The target is a DUF6705 domain-containing protein from Chryseobacterium, possibly a single domain of it.

Target sequence: MKINIIIFLLIGSVFCKAQQEYPINTMPFNLPPNSYIKDFNNELNPYIGTWLSEYNGQQITLYINKVINKNFSYKDKIYFKDAIIVKYIIKNNLGNILQSTIENNDDKRNFISHTVINTASNQLGLYYTGADCGIGWGSIEIKKLNSTQISWSYYPNSTTLNNITCPNVVDTKIYLPETENLVFTKQ

Starting minibinder sequence: MDEISEIIKRQMEFFKKRLVKNEKSKKVLEEGEKEAKKLEDNGITLDELITFFQILEQRLYQV

Predicted starting complex, target first:
């Protein structure tokens, strides 16, 4: 009876195949299904934190977090990757909230993930998936300037609104700073 | 109001300006531009295009 329990545990261990792990900048194209692109050296960690800047009389706060082993897909292939998730709050000069994503879940239209990290140049590339109806979808570049500052560059794409996929009137204003090298300070 | 072709053009200009640093990255971008045109001709969705851009950006950084 005890031998049968041990055999069941060993069989379970064999069927619990460990994910094959790859360095953080590995491309997912030719990896086995369910591969894990892992931040072995914590290269994402310097970007984690709460970051503040002011732009055109508005206060912008970024909440940058690392998500471990986040599920991704491309052309029906599933893979996993350590990723940066960015949420934000934008306030006017009276402290009123103009736009906020802090209550969105990680899979909604947010900064879902970084695209690449270049540790030699202290750069992190991200895609912003946009606000309602994809408004402001585009590329973001973050540079680590020092222990307390990052720079922000944002390149929004135009968005075509479709009354089937976006049936309601939405705010089409882009609130995130469309700037190059805007400095944010760690709080 | 954006067509897929305009989105591709703007994104490739961003990659060229920011990420093309040497002959290897220049070649990667040129191959990416050809791939993007093929995807556009075959009716790529916006979500698939965003994923393609993420992958192309990763290639550009690695060279």
């Amino acid at each position: 009876m005890k031998i049968n329990i041990i055999i069941f545990l060993l069989i379970g261990s064999v069927f619990c195949k460990a994910q094959q792990e790859y360095p953080i900048n590995t491309m997912p194209f030719n990896l086995p299904p369910n591969s894990y692109i892992k931040d072995f050296n914590n290269e994402l960690n310097p970007y984690i934190g709460t970051w503040l800047s002011e732009y055109n009389g508005q206060q912008i706060t970024l909440y940058i977090n690392k998500v471990i082993n986040k599920n991704f897909s491309y052309k029906d292939k599933i893979y996993f990757k350590d990723a940066i998730i960015v949420k934000y709050i934008i306030k006017n000069n009276l402290g009123n909230i103009l736009q906020s994503t802090i209550e969105n879940n990680d899979d909604k239209r947010n900064f879902i993930s970084h695209t690449v990290i270049n540790t030699a140049s202290n750069q992190l590339g991200l895609y912003y998936t946009g606000a309602d109806c994809g408004i402001g979808w585009g590329s973001i570049e973050i540079k680590k300037l020092n222990s307390t500052q990052i720079s922000w560059s944002y390149y929004p794409n135009s968005t075509t609104l479709n009354n089937i996929t976006c049936p309601n009137v939405v705010d089409t204003k882009i609130y995130l700073p469309e700037t190059e090298n805007l400095v944010f300070t760690k709080q | 109001m954006d067509e897929i072709s305009e989105i591709i053009k703007r994104q490739m200009e961003f990659f060229k300006k920011r990420l093309v640093k040497n002959e290897k990255s220049k070649k990667v971008l040129e191959e990416g531009e050809k791939e993007a045109k093929k995807l556009e001709d075959n009716g790529i969705t916006l979500d698939e295009l965003i994923t393609f851009f993420q992958i192309l950006e990763q290639r550009l950084y690695q060279v």

Nothing here is measured in an experiment: all structures and binding effects are computational predictions.

What does R59M do in the binder's third helix?

Result: The edit is predicted to be neutral, so the starting design remains the current lead. That design has no reliably modelled position on the target, leaving no old contacts to compare. Met59 rests against the target's Met27, but this hydrophobic pairing brings no evident gain.

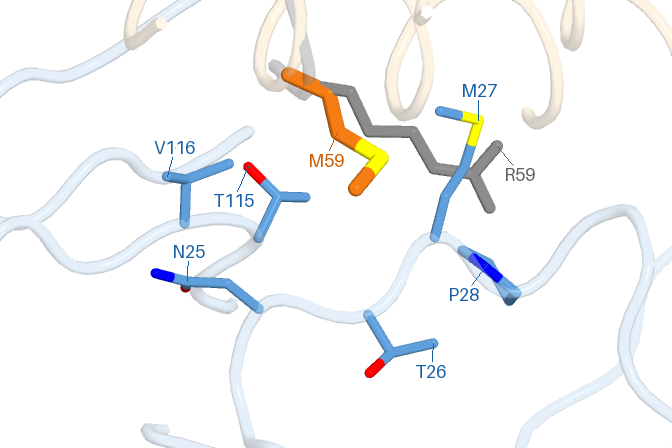
R59M near target Met27 and Pro28, with the old binder overlaid on the new pose; old side chains are gray, new ones orange and target residues blue. In every panel, a dashed line is a polar contact in that particular model; the description keeps to bonds found in a majority of the models.

How does a mutant with D2S in helix 1 and I50L in helix 3 compare?

Result: Predicted binding is about the same, and neither edit is kept. Ser2 finds no consistent partner, while Leu50, a reshaped version of the same hydrophobic bulk, touches the target's Tyr127.

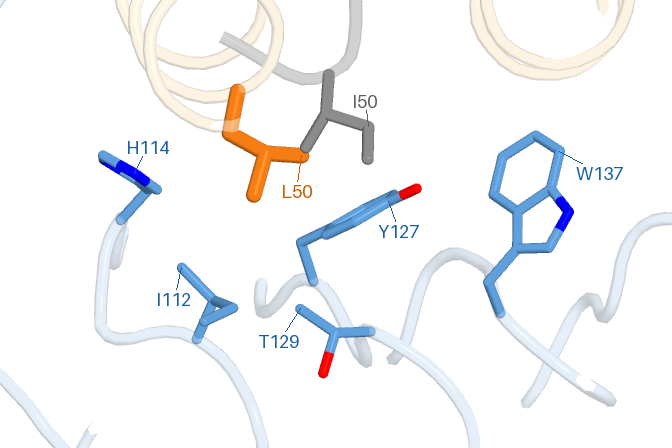
I50L with target His114, Tyr127 and Trp137.

What follows from Q11I in helix 1 together with Y61L in helix 3?

Result: This mutant is a poorer predicted binder and is dropped. Both edits remove hydrogen-bonding groups, but neither it nor the current lead can be placed with confidence, so contacts offer no explanation.

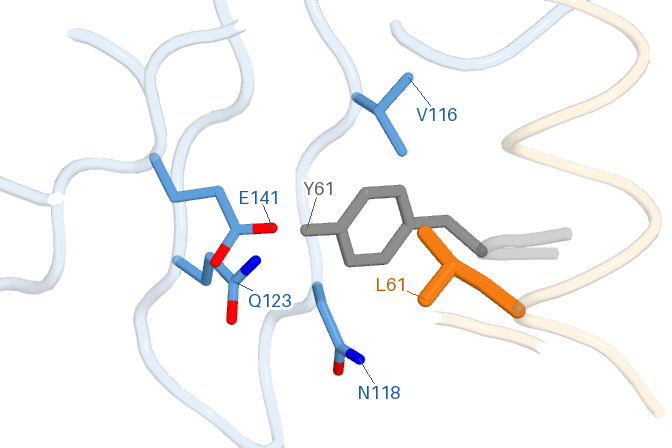
Y61L with target Val116, Asn118 and Gln123.

What about Q54E and Q62Y, both in helix 3?

Result: The pair is expected to help, and the mutant becomes the current lead. A defined binding arrangement emerges. Glu54 forms a salt bridge with the target's Lys81, which neutral glutamine cannot do, and lies against His114, Thr115 and Val116. Tyr62 packs against and hydrogen-bonds to the target's Asn25, and also bonds to the backbone of Ile117 and Thr119. Either edit, or both, could be responsible.

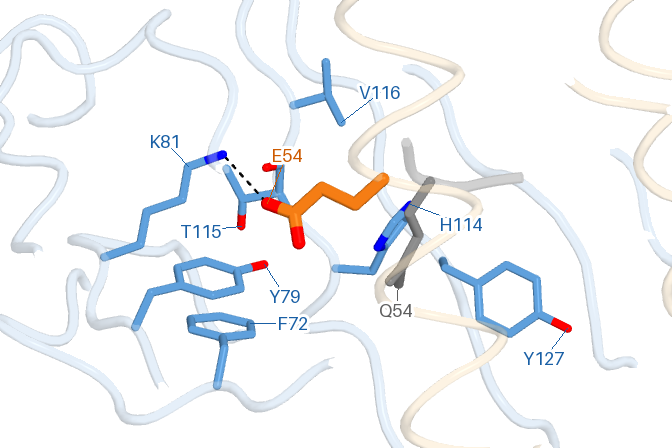
Q54E with target Lys81, His114, Thr115 and Val116.

How does the binder respond to I50F in helix 3?

Result: Predicted binding is stronger, and the edit is carried forward. Ile50 touches the target's His114 and Tyr127; Phe50 keeps both and extends to Thr129 and Trp137. The broad ring probably covers this aromatic patch more fully. Nearby, binder Phe53 and Glu57 also engage the target's Tyr127.

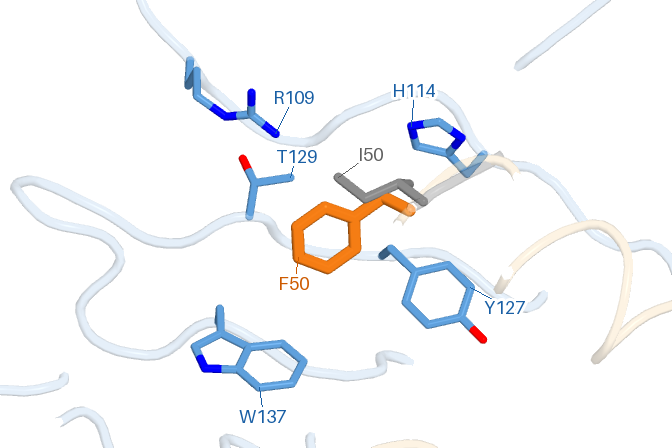
I50F with target His114, Tyr127, Thr129 and Trp137.

Does F52Y, further along helix 3, change anything?

Result: It is computed to make little difference and is not kept. Either ring leans on the target's Tyr74, and the added hydroxyl finds no partner on the target.

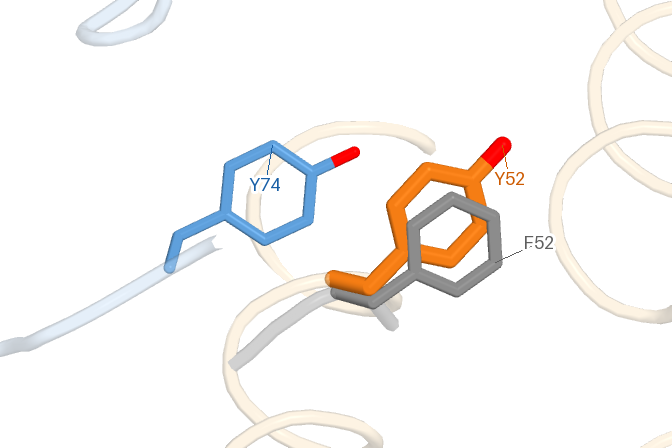
F52Y beside target Tyr74.

What is the effect of L39H in helix 2?

Result: The edit is computed to be unfavorable and is discarded. Like leucine, His39 touches the target's Tyr74, and it adds a hydrogen bond there. However, binder Met1 loses its contacts with target Cys133 and Trp137, and binder Asp2 its bond to the Thr160 backbone. A new hydrogen bond evidently does not guarantee a better interface overall.

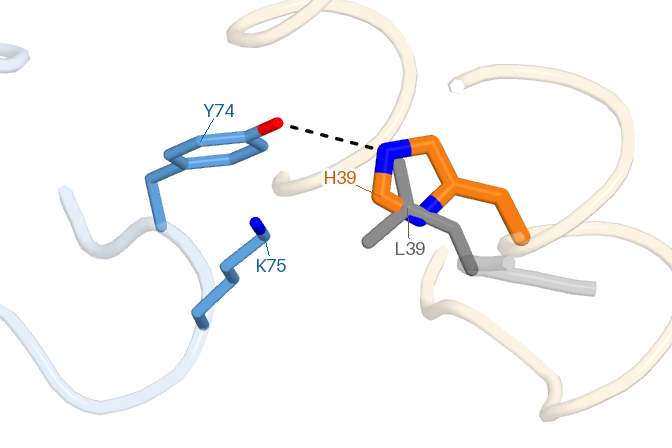
L39H with target Tyr74 and Lys75.

What happens with M1S at the binder's N-terminus plus F53Y in helix 3?

Result: Predicted binding is much weaker, and the current lead stays. In the lead, Met1 makes a backbone hydrogen bond with the target's Cys133 and touches Gly134 and Trp137, while Phe53 lies against Tyr127. The mutant has no dependable placement. Both edits add polarity at packing sites, but their effects cannot be separated.

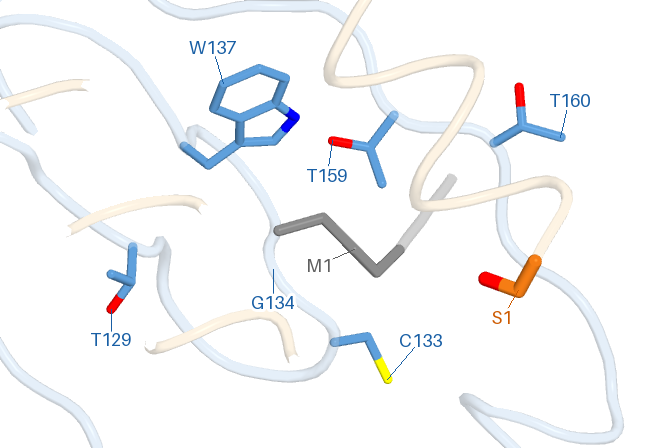
M1S near target Cys133, Gly134 and Trp137, with the mutant overlaid on the earlier design's pose.

How does the charge reversal E48K in helix 3 fare?

Result: It is predicted to be strongly deleterious and is rejected. Glu48 only grazes the target's Ser73 and Tyr74, yet with lysine the binder no longer docks convincingly. Direct contacts do not explain so large a loss; repulsion from the target's nearby Lys75 is one possibility.

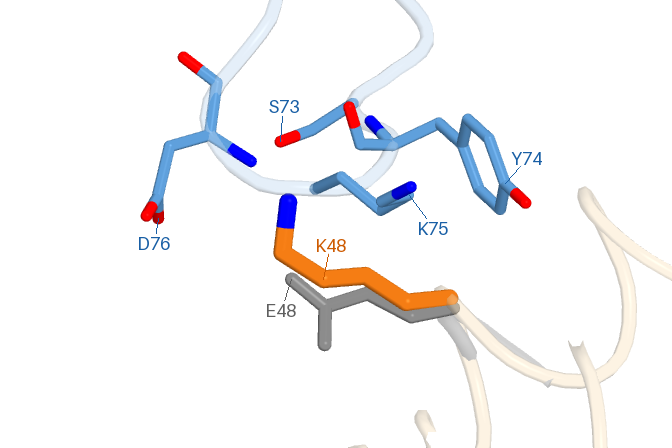
E48K near target Tyr74 and Lys75, with the mutant overlaid on the earlier design's pose.

And the uncharged E48M at the same position?

Result: This edit is expected to hurt, though less than lysine, and Glu48 stays. Met48 packs against the target's Tyr74 and Lys75, making more direct contact than glutamate does. Together, the two mutants suggest that negative charge matters more here than packing.

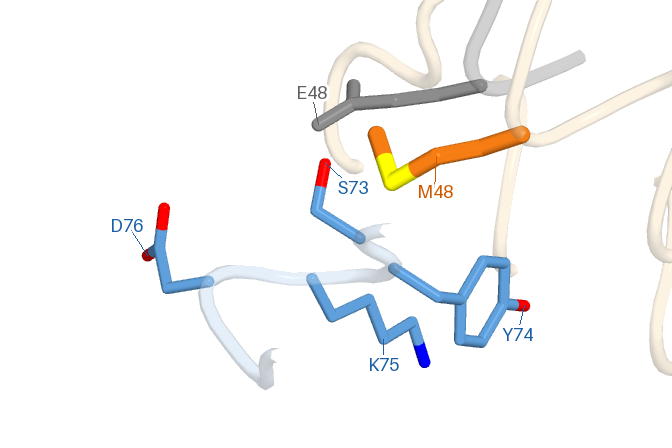
E48M with target Ser73, Tyr74 and Lys75.

What comes of combining M1P at the N-terminus with I55N in helix 3?

Result: The mutant is a far poorer predicted binder and is set aside. Its position on the target is uncertain. Proline replaces the flexible Met1 beside the target's Cys133 and Trp137, while polar asparagine replaces an isoleucine nestled against the target's Pro28, Phe29 and Tyr74. Losing that hydrophobic fit is a plausible cause, though neither edit is tested alone.

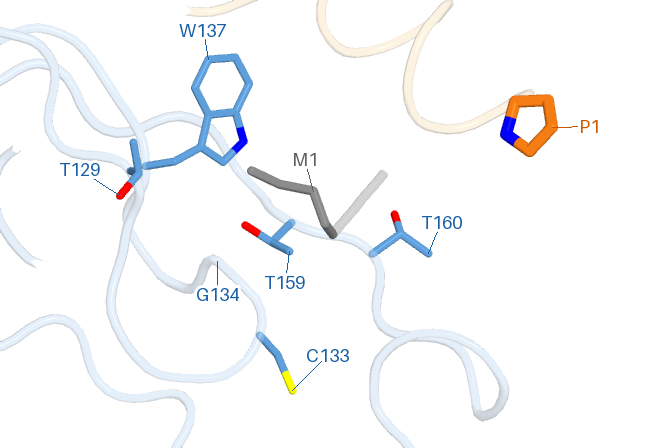
M1P near target Cys133, Gly134 and Trp137, with the mutant overlaid on the earlier design's pose.

Where do E48Q and E54K, both in helix 3, leave the design?

Result: They are computed to be highly unfavorable, and neither is kept. No trustworthy arrangement remains. Gln48 removes the charge near the target's Tyr74, and Lys54 replaces a glutamate that pairs with target Lys81 and hydrogen-bonds to His114 and the Thr115 backbone. Turning a salt bridge into a meeting of like charges probably contributes, but the edits come together.

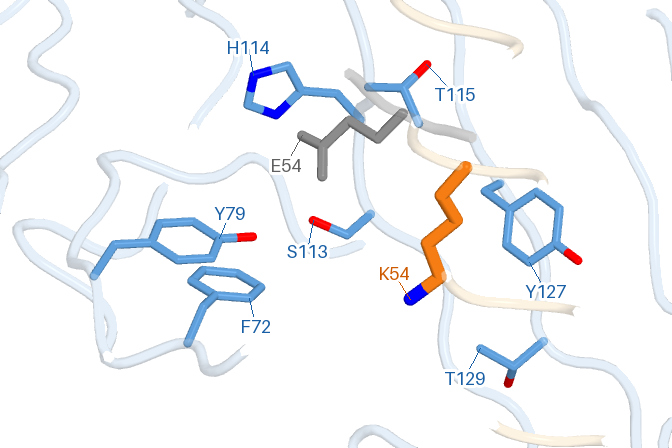
E54K with target Tyr79, His114 and Thr115.

What does F50Q do in helix 3?

Result: Predicted binding is far weaker, so Phe50 stays. The ring's packing against the target's His114, Tyr127, Thr129 and Trp137 gives way to a complex with no settled geometry. Polar glutamine presumably cannot cover this patch, consistent with phenylalanine's earlier advantage over the smaller isoleucine.

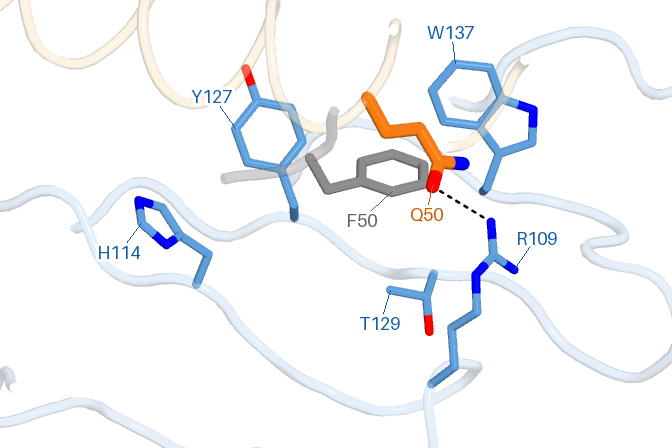
F50Q with target His114, Tyr127, Thr129 and Trp137.

How do M1L at the N-terminus and F53I in helix 3 perform together?

Result: The pair is predicted to be deleterious and is dropped. Leu1 keeps the backbone bond with the target's Cys133 but loses methionine's packing on Gly134 and Trp137. Ile53 still touches the target's Tyr127, though without an aromatic ring. Either change could outweigh the contacts gained elsewhere, such as binder Tyr61 against target Gln123.

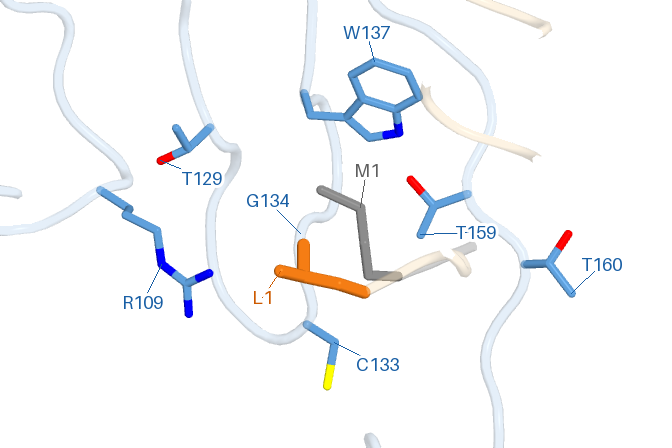
M1L with target Cys133, Gly134 and Trp137.

What is the outcome of F14I in helix 1?

Result: The mutant is a poorer predicted binder, and the current lead is unchanged. Phe14 touches the target's Ser139 and Tyr155, whereas Ile14 reaches only Tyr155. Binder Arg10 also loses its bond to the target's Ser158 backbone, and binder Phe50 its contact with Tyr127. The shorter, branched side chain seems to seat the binder less well.

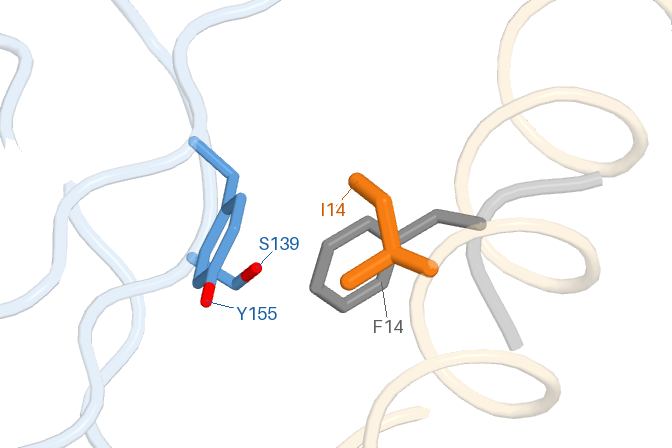
F14I with target Ser139 and Tyr155.

And F14Y at that same site?

Result: This edit is computed to be favorable and gives the new current lead. Tyr14 preserves the ring's packing on the target's Ser139 and Tyr155 and adds a hydrogen bond to Glu141. Unlike at binder position 52, the hydroxyl has a partner waiting, which likely explains the gain.

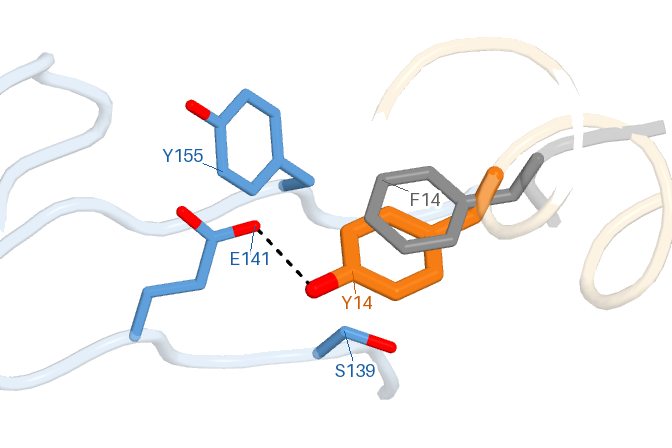
F14Y with target Ser139, Glu141 and Tyr155.

What do I7M and R10Q, both in helix 1, bring?

Result: The mutant is a better predicted binder, and both edits are kept. Met7 lies against the target's Trp137, as isoleucine does. Gln10 gives up arginine's contact with Trp137 but stays against Asn157 and Ser158, bonding to the latter's backbone. Binder Phe53 now reaches Trp137 and binder Gln11 bonds to Asn157, while binder Met1 lets go of Cys133 and Trp137. Repacking around the tryptophan may underlie the gain, which cannot be assigned to one edit.

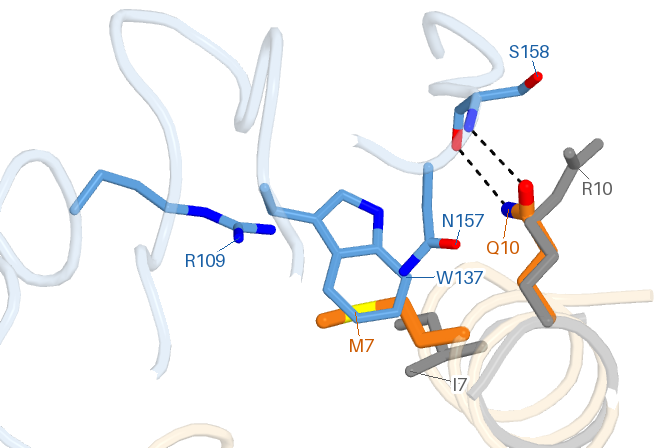
R10Q and I7M with target Trp137, Asn157 and Ser158.

How does the current lead respond to T51I and Q58M in helix 3?

Result: Predicted binding is stronger, and both edits are carried forward. Thr51 touches the target's Tyr74 and Tyr79, whereas Ile51 touches Phe72 and Tyr74. Met58 gives up glutamine's hydrogen bonds to the backbone of target Asn25 and Thr26 but keeps the packing on Asn25, Met27 and Val116. Nonpolar side chains may suit these largely hydrophobic surroundings better, although the individual contributions are unknown.

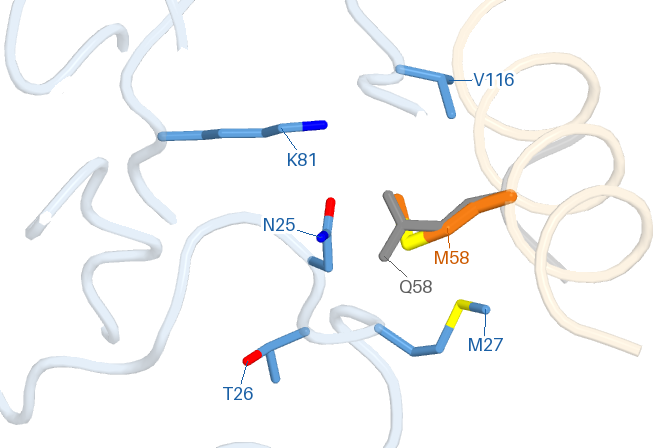
Q58M with target Asn25, Thr26, Met27 and Val116.

Which design is best overall?

This last mutant, carrying I7M, R10Q, F14Y, I50F, T51I, Q54E, Q58M and Q62Y, is a far better predicted binder than the start and has a confidently modelled interface.

Final sequence: MDEISEMIKQQMEYFKKRLVKNEKSKKVLEEGEKEAKKLEDNGITLDELFIFFEILEMRLYYV

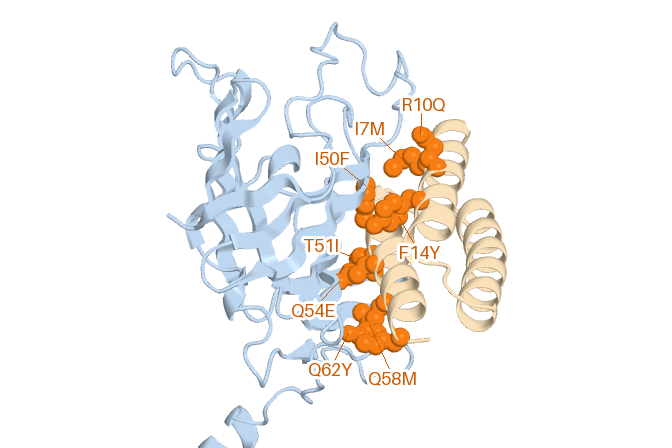
The whole final complex, with the target pale blue, the binder pale orange and side chains that differ from the start shown as orange spheres.

What does this target want from a binder?

The predictions favor an interface carried by helix 3 and supported by helix 1. The clearest preferences are aromatic: phenylalanine at binder position 50, covering the target's His114, Tyr127, Thr129 and Trp137, and tyrosine at 14, reaching the target's Glu141. Glutamate is favored at binder position 48 and appears well suited to 54, opposite the target's Lys81.

With support only from combined edits, the predictions also favor hydrophobic binder residues at 51, 53, 55 and 58, methionine at 7 against the target's Trp137, glutamine at 10 by its Ser158, and tyrosine at 62 by its Asn25. They argue against lysine or methionine at binder position 48, glutamine at 50, isoleucine at 14, histidine at 39 and, less certainly, positive charge at 54 or polar replacements at 53 and 55.